# Antibody variants against a Rhizobium DUF982 domain-containing protein

The target is a DUF982 domain-containing protein from Rhizobium: MAVIRVDFGVTWSAPVHVRVGNGIRQEISGPDAALECLKHRWPEKRCELYAQARQLCLAAVCKHGSLERARQAFVNAAADAKMLA

The starting antibody Fv, numbered sequentially along each chain: VH: QVQLVQSGAEVKKPGASVKVSCKASGYNIANFATNWMRQAPGQGLEWMGWILLRYDVSTYADKFQGRVTFTLDTSISTAYMELSRLRSDDTAVYYCARLPSYTRGFEYWGQGTLVTVSS VL: DVVMTQSPLSLPVTLGQPASISCRSSQSLQDGYGNNFLHWYLQKPGQSPQLLIYLASNRASGVPDRFSGSGSGTDFTLKISRVEAEDVGVYYCMQTWALTLTFGQGTKLEIK

Here is the predicted structure of the unmutated complex.
């Protein structure tokens, strides 16, 4: 059976740069990378902005929702968590 | 070629549950959201929610929260929708669909499954 | 939830004449790139819904060019330049701006 590929690597026009604690600055180029970051590299305190970022990035990965709205929500969450680099 | 084929019509009594299947061919169902909609006779379309296995997440419309469950069986490329505690106003045609991408104008709908709930 | 309001709900049209359907949303569906997360569907009698227009103005594959979509923000229009017999059915707008998807009430197009 041939698998029809859909590009999960849809990227934002401008990446978001984050740093976890004293770690290496990371480039988050799209909603898939953002979801990975939200799941594995986020502080334990997870507020409303985190939940909004997760939901909007999921919608964008499903290709239902806005890439720009997902990016902005991730930026807002990262800023709140003091992760913008 | 992408195709969604749903299970056949069902007749249920109030209080029962129904499980509708949606077999996908031509793509890996784990990597795309499967949406579920329904349409009562003579009425408009109503979105019930979606499941995306890649991220192990389901989203349910508020109206159905607590009564509906979406699952996938990737070994047979099949999505399932189970609606419990059926009422007569759950009588509808139920559809599965892969909705459009903002980078492509393609979408795919199953043929629909009539579920009739009557005493 | 984003409320989608269609008008008219019933649209009798003479063959060969134009038709226009309006859809209004309770909040803007436009993002910072100018994309509008509003889509149009046709459900022909006895069939599953089919996509006509995505992102307000893009025709889906195989859709005749007599169908066009326009609008932005909260107000959207589907136009059929010359109605044909095969265009009979119910037209829905649907938004994917919010996490929860919603449809308009539907517009039943029929030949008078």
């Amino acid at each position: 059976m041939a698998v029809i590929r859909v590009d999960f690597g849809v990227t934002w026009s401008a990446p978001v740069h984050v740093r976890v604690g004293n770690g290496i600055r990371q480039e988050i180029s799209g909603p898939d990378a953002a979801l990975e970051c939200l799941k594995h590299r986020w502080p334990e305190k997870r507020c409303e902005l985190y939940a909004q970022a997760r939901q909007l990035c999921l919608a964008a990965v499903c290709k239902h929702g806005s890439l720009e709205r997902a990016r902005q929500a991730f930026v807002n969450a990262a800023a709140d968590a003091k992760m913008l680099a | 070629q992408v195709q969604l084929v749903q299970s056949g019509a069902e007749v249920k009594k109030p209080g029962a549950s129904v499980k509708v299947s949606c077999k996908a061919s031509g793509y890996n169902i784990a990597n795309f959201a499967t949406n579920w909609m329904r349409q009562a006779p003579g009425q408009g379309l109503e979105w019930m929610g979606w499941i995306l296995l890649r991220y192990d997440v389901s989203t349910y419309a508020d109206k159905f929260q607590g009564r509906v469950t979406f699952t996938l069986d990737t070994s047979i490329s099949t999505a399932y929708m189970e609606l419990s505690r059926l009422r007569s106003d759950d009588t509808a045609v139920y559809y599965c669909a892969r909705l459009p991408s903002y980078t492509r104008g393609f979408e795919y709908w199953g043929q629909g499954t009539l579920v009739t709930v009557s005493s | 939830d984003v409320v989608m309001t269609q008008s008219p709900l019933s649209l009798p049209v003479t063959l060969g004449q134009p038709a226009s359907i309006s859809c209004r949303s309770s909040q803007s569906l436009q993002d910072g790139y100018g994309n509008n997360f509003l889509h149009w569907y046709l459900q022909k009698p006895g069939q599953s819904p089919q996509l006509l227009i995505y992102l307000a103005s893009n025709r889906a594959s195989g859709v005749p060019d007599r169908f066009s979509g326009s609008g932005s923000g909260t107000d959207f229009t589907l136009k059929i330049s010359r109605v044909e017999a095969e265009d009979v059915g119910v037209y829905y707008c649907m938004q994917t701006w919010a996490l929860t998807l919603t449809f308009g009430q539907g517009t039943k197009l029929e030949i008078k």

All structures and binding effects here, however plausible, are computed rather than measured.

## Heavy-chain V57A+P100G

What happens when two loop residues shrink?

Prediction: The effect is positive, and this variant becomes the template for further mutations. Ala57 touches target Leu58 as valine did, and Gly100, like proline, only grazes target Lys63. Heavy-chain Tyr102 gains hydrogen bonds to the target backbone at Gly65 and Leu67, and heavy-chain Thr103 gains a backbone bond with Lys63. Glycine may let CDR-H3 settle better, though neither mutation is tested alone.

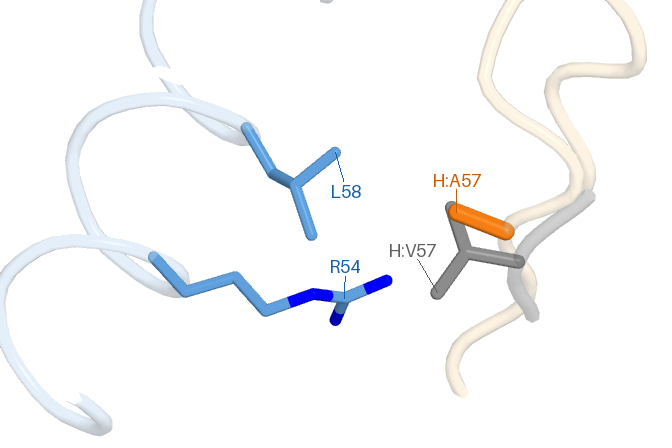
Heavy-chain V57A, with the old side chain gray, the new one orange, and target Arg54 and Leu58 blue. Each close-up shows one of several predicted models, with close polar atoms joined by dashes; the text counts only contacts that most of the models share.

## Heavy-chain N31D with light-chain N35Q+F37W

How do changes in both CDR1 loops fare?

Prediction: The variant is inferior by the score. Asp31 loses asparagine's contact with target Phe8, while Gln35 makes no lasting contact. Trp37 adds target His64 to phenylalanine's partners, Gly65 and Ser66. The pose shifts and heavy-chain Tyr102 loses its new hydrogen bonds, which may explain the decline.

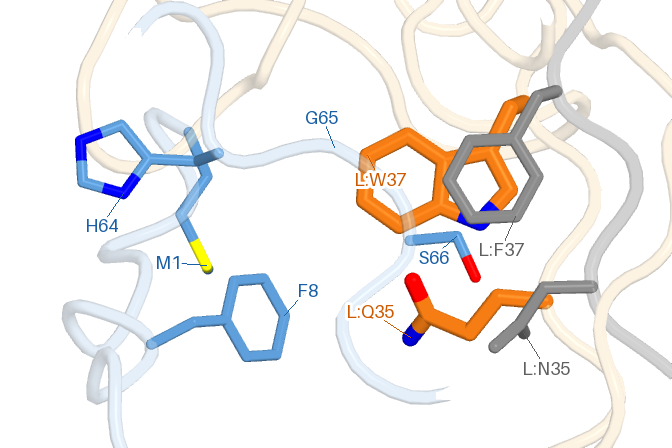
Light-chain N35Q+F37W with target Phe8, His64, Gly65 and Ser66.

## Heavy-chain N31Y

What does a ring do at position 31?

Prediction: The effect is neutral. Tyr31 and heavy-chain Arg54 both end up without contact to target Phe8, suggesting that this packing contributes little.

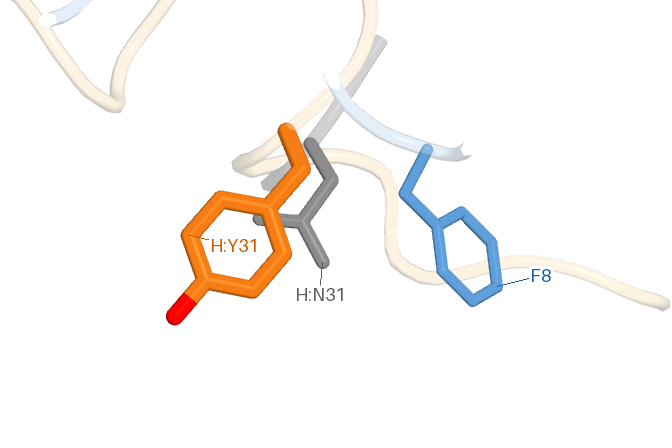
Heavy-chain N31Y with target Phe8.

## Heavy-chain Y102L

What if leucine replaces this CDR-H3 tyrosine?

Prediction: The effect is negative. Tyrosine lies against target Lys63 and Leu67 and bonds to the backbone of Gly65 and Leu67. Leucine, shorter and lacking a hydroxyl, keeps none of these contacts. Light-chain Thr96 also trades its bond to target His64 for one to Gly65.

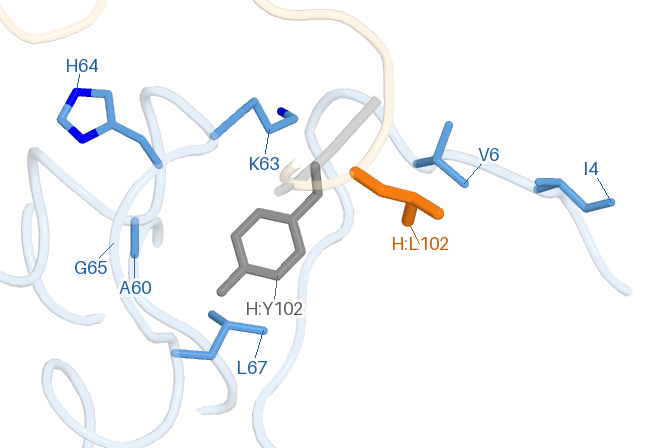
Heavy-chain Y102L with target Lys63, Gly65 and Leu67.

## Light-chain Y33D

How does aspartate compare with tyrosine here?

Prediction: Y33D is superior by the score and joins the template. The hydrogen bond to target Ser13 disappears, while contact with target Glu68 remains. These contacts do not explain the gain, particularly as two acids now sit together.

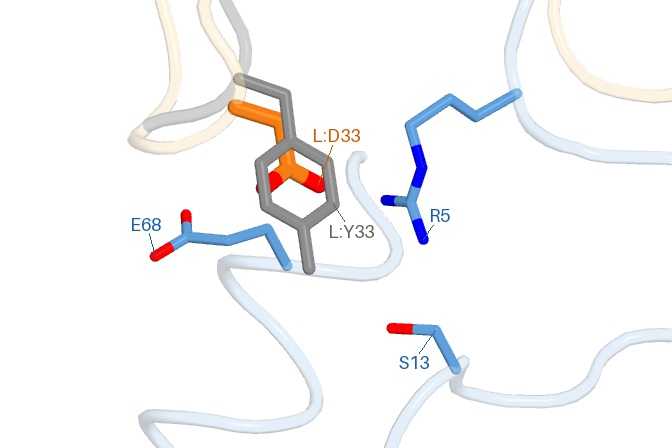
Light-chain Y33D with target Arg5, Ser13 and Glu68.

## Heavy-chain T103S with light-chain G32S

What comes of a new serine in each chain?

Prediction: The pair has a negative effect. Thr103 bonds through its backbone to target Lys63, as Gly32 does to target Glu68, whereas the serines merely brush those partners. Either lost bond could be responsible.

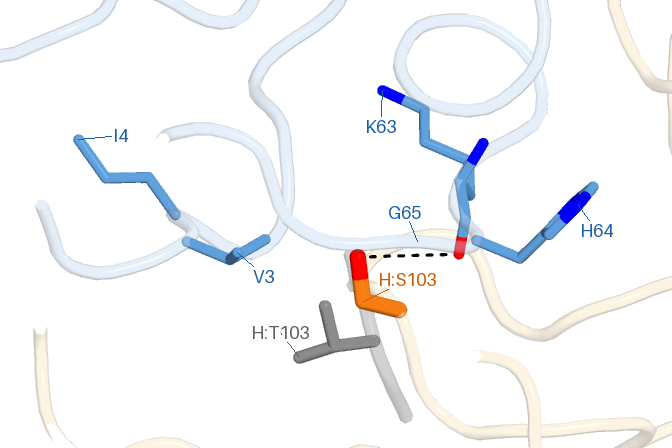
Heavy-chain T103S with target Lys63, His64 and Gly65.

## Heavy-chain S58T+T103S with light-chain T100P

How does T103S fare in different company?

Prediction: This variant is far inferior by the score. Ser103 keeps the backbone bond with target Lys63, adds a side-chain bond there and touches target His64, but heavy-chain Tyr102 loses its hydrogen bonds. The other two positions make no stable target contact before or after, so any harm from them is probably indirect, perhaps through proline constraining CDR-L3.

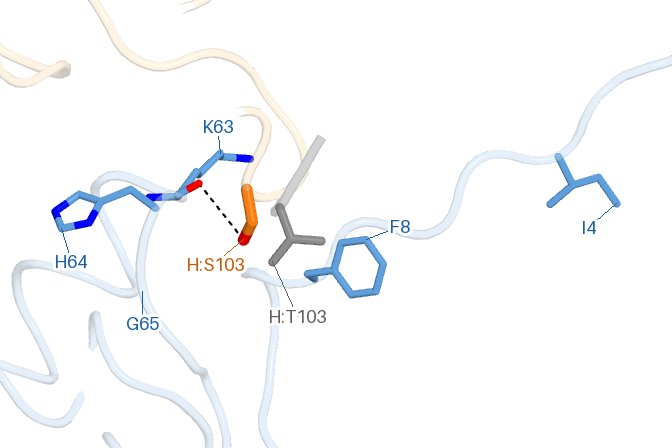
Heavy-chain T103S with target Phe8, Lys63 and His64.

## Heavy-chain L99P

What does proline do early in CDR-H3?

Prediction: Its effect is positive, and L99P is carried forward. Leucine touches target Lys63 and His64, but proline touches only Lys63. With no added contact to explain the benefit, proline may be steadying a useful loop shape.

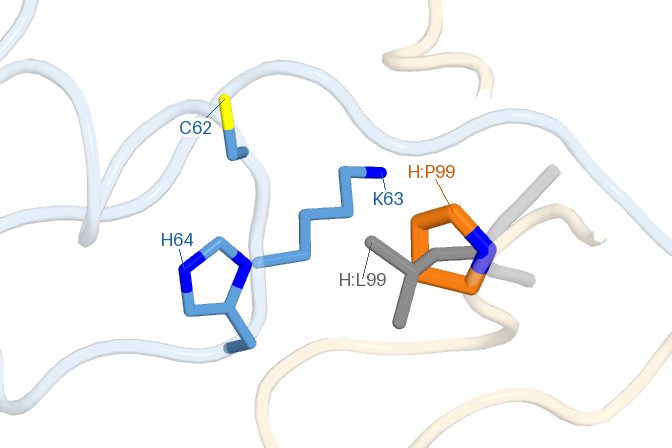
Heavy-chain L99P with target Cys62, Lys63 and His64.

## Heavy-chain W50T

What if threonine takes this tryptophan's place?

Prediction: By the score, W50T is inferior. The broad indole rests on target Leu58 and Cys62, while threonine hardly reaches Cys62 and His64. A new contact between heavy-chain Leu52 and target Val61 apparently cannot compensate.

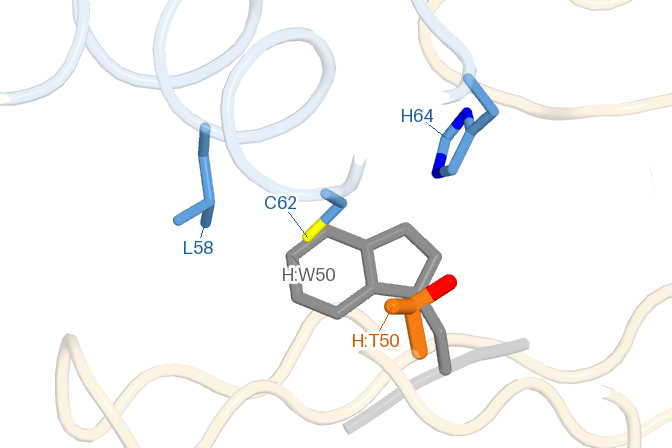
Heavy-chain W50T with target Leu58, Cys62 and His64.

## Heavy-chain Y55R

How does a charge at position 55 fare?

Prediction: The variant is about level with the template, which stays. Tyrosine bonds to target Asp32 and covers Leu35, Leu58 and Val61. Arginine forms salt bridges with target Asp32 and Glu36 and still touches both leucines, but loses Val61. The gains and losses seem to cancel.

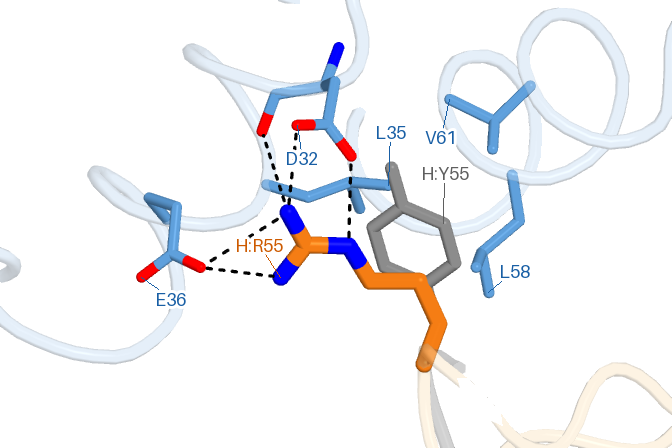
Heavy-chain Y55R with target Asp32, Leu35, Glu36, Leu58 and Val61.

## Heavy-chain F32P+T59I+T103L

What follows from one mutation in each heavy-chain CDR?

Prediction: The combined effect is negative. Pro32 meets target Lys63 more fully than phenylalanine does, and position 59 still has no lasting contact. Leu103 retains the backbone bond and adds packing against target His64. The contacts leave the decline unexplained.

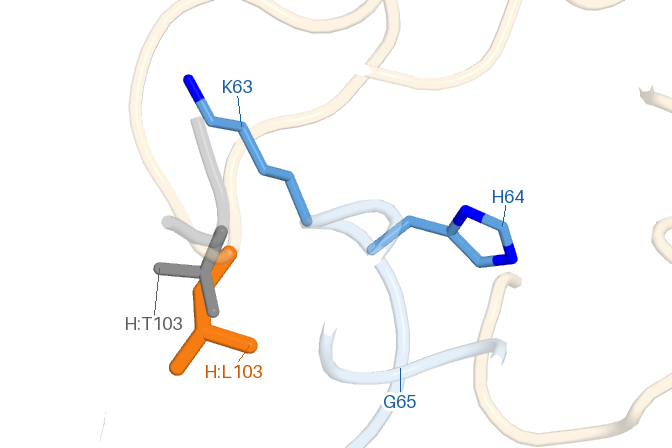
Heavy-chain T103L with target Lys63, His64 and Gly65.

## Light-chain T96N

How does an amide compare with this hydroxyl?

Prediction: Asparagine is inferior by the score. Threonine sits against target His64 and bonds to its backbone, while asparagine only skims His64 and Gly65. Heavy-chain Trp50 also loses target Leu58. Polarity alone seems insufficient without a matching shape.

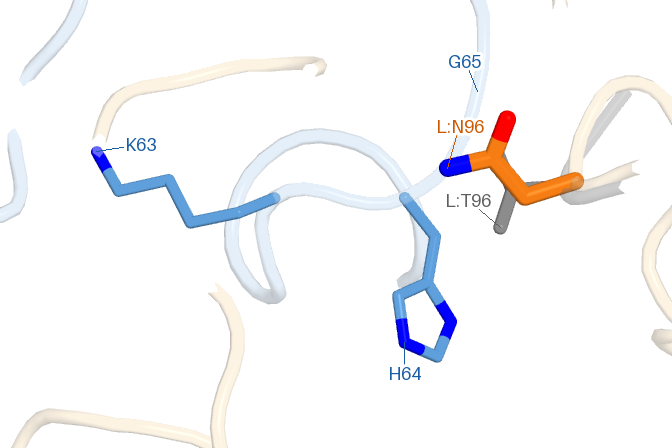
Light-chain T96N with target Lys63, His64 and Gly65.

## Heavy-chain F32K with light-chain T96S

What do lysine and serine do together?

Prediction: Their effect is negative. Ser96 preserves threonine's contacts with target His64, and Lys32 forms a salt bridge with target Asp7, which phenylalanine only grazes. Repulsion from nearby target Lys63 or the loss of threonine's methyl might outweigh that bridge.

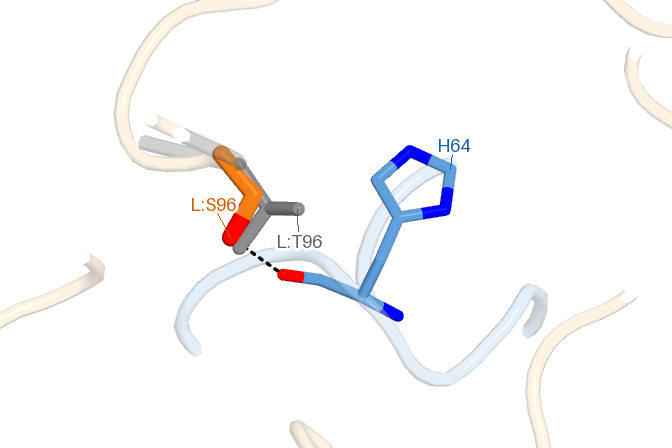
Light-chain T96S with target His64.

## Heavy-chain A57Q with light-chain G32Y+L101I

What if two small residues grow and a leucine becomes isoleucine?

Prediction: The effect is strongly negative. Gln57 keeps target Leu58 and adds a bond to target Arg54, while Ile101 still touches target His64. Tyr32 lies against target Glu68 and Gln72 but forfeits glycine's backbone bond to Glu68. Light-chain Asp33 also loses Glu68, and heavy-chain Tyr102 loses target Val10. A disturbed CDR-L1 is one plausible cause.

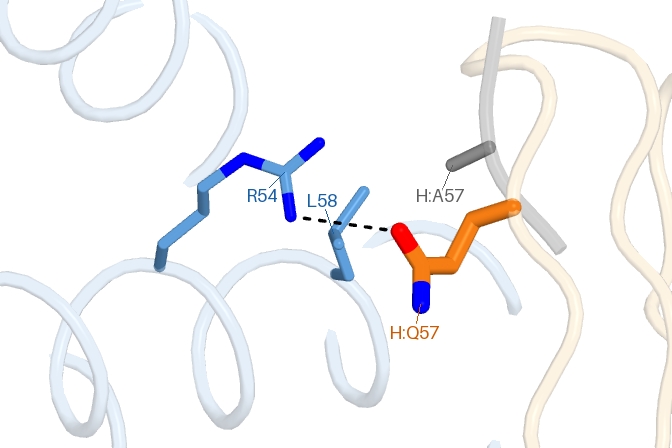
Heavy-chain A57Q with target Arg54 and Leu58.

## Heavy-chain F32E+Y55F+Y108F

What comes of adding an acid and removing two hydroxyls?

Prediction: Superior by the score, this variant becomes the template. Glu32 turns a marginal contact with target Lys63 into a salt bridge, although the like-charged heavy-chain Arg98 is now close to that lysine too. Phe55 loses the hydrogen bond to target Asp32 but keeps its hydrophobic contacts, and position 108 stays off the interface. Heavy-chain Trp50 and Leu52 gain target His64 and Val61, respectively. Both the bridge and the packing may help, but no mutation is isolated.

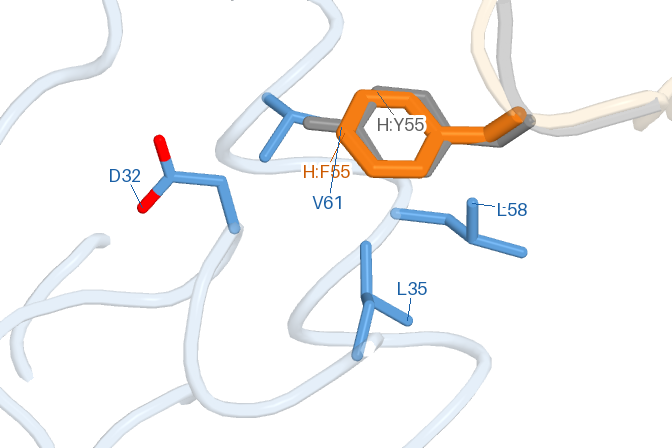
Heavy-chain Y55F with target Asp32, Leu35, Leu58 and Val61.

## Heavy-chain R54E

What does reversing this charge do?

Prediction: The effect is neutral, and the template stays. Arginine's salt bridge with target Asp32 gives way to contact with target Arg5 and a bond to the backbone of target Val6, apparently an even trade.

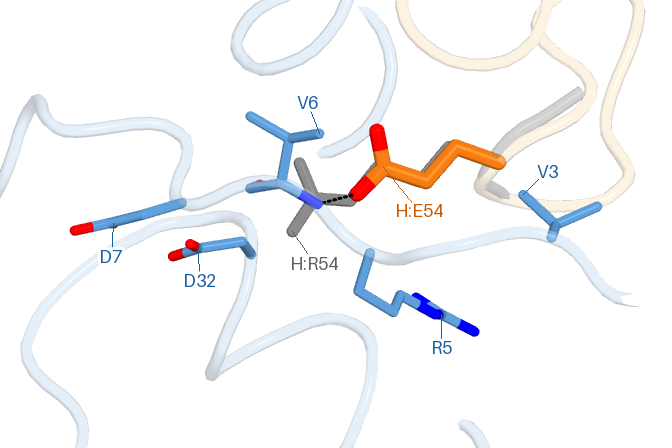
Heavy-chain R54E with target Arg5, Val6 and Asp32.

## What does this target want from a binder?

The best design carries heavy-chain F32E+Y55F+V57A+L99P+P100G+Y108F and light-chain Y33D. It is far superior to the start by the score, and its interface is modelled with confidence.

Its sequence: VH: QVQLVQSGAEVKKPGASVKVSCKASGYNIANEATNWMRQAPGQGLEWMGWILLRFDASTYADKFQGRVTFTLDTSISTAYMELSRLRSDDTAVYYCARPGSYTRGFEFWGQGTLVTVSS VL: DVVMTQSPLSLPVTLGQPASISCRSSQSLQDGDGNNFLHWYLQKPGQSPQLLIYLASNRASGVPDRFSGSGSGTDFTLKISRVEAEDVGVYYCMQTWALTLTFGQGTKLEIK

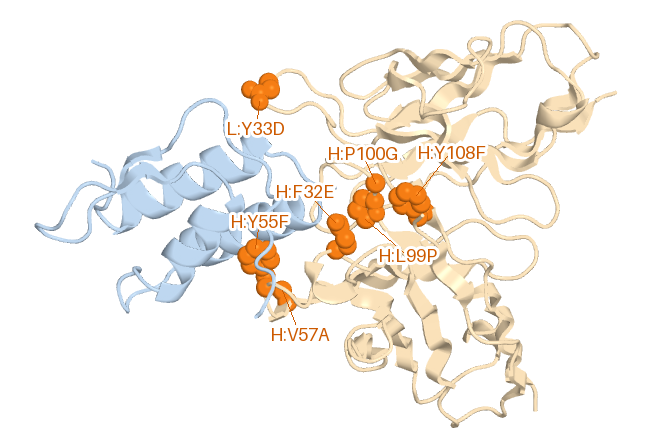
The final complex, with the target pale blue, the binder pale orange and side chains that differ from the start as orange spheres.

The predictions favor hydrogen bonding along the target stretch from Lys63 to Arg69. Heavy-chain position 102 prefers tyrosine, with its ring and hydroxyl, to leucine, and light-chain position 96 prefers compact threonine to asparagine. Heavy-chain Thr103 and light-chain Gly32 and Trp97 bond through their own backbones. In the heavy chain, proline is favored at 99, while Gly100 and an acid at 32 facing target Lys63 have support only in combinations.

Over target Leu35, Leu58, Val61 and Cys62, the predictions favor broad packing from the heavy chain: tryptophan at 50 and a large side chain at 55, alongside Leu52 and Ala57. Heavy-chain positions 31 and 54 appear more tolerant.

They argue against shrinking heavy-chain Trp50 or Tyr102 and, less directly, against replacing heavy-chain Thr103 or light-chain Gly32. Extra contacts elsewhere do not rescue the variants that break hydrogen bonds to the target's Lys63–Arg69 stretch.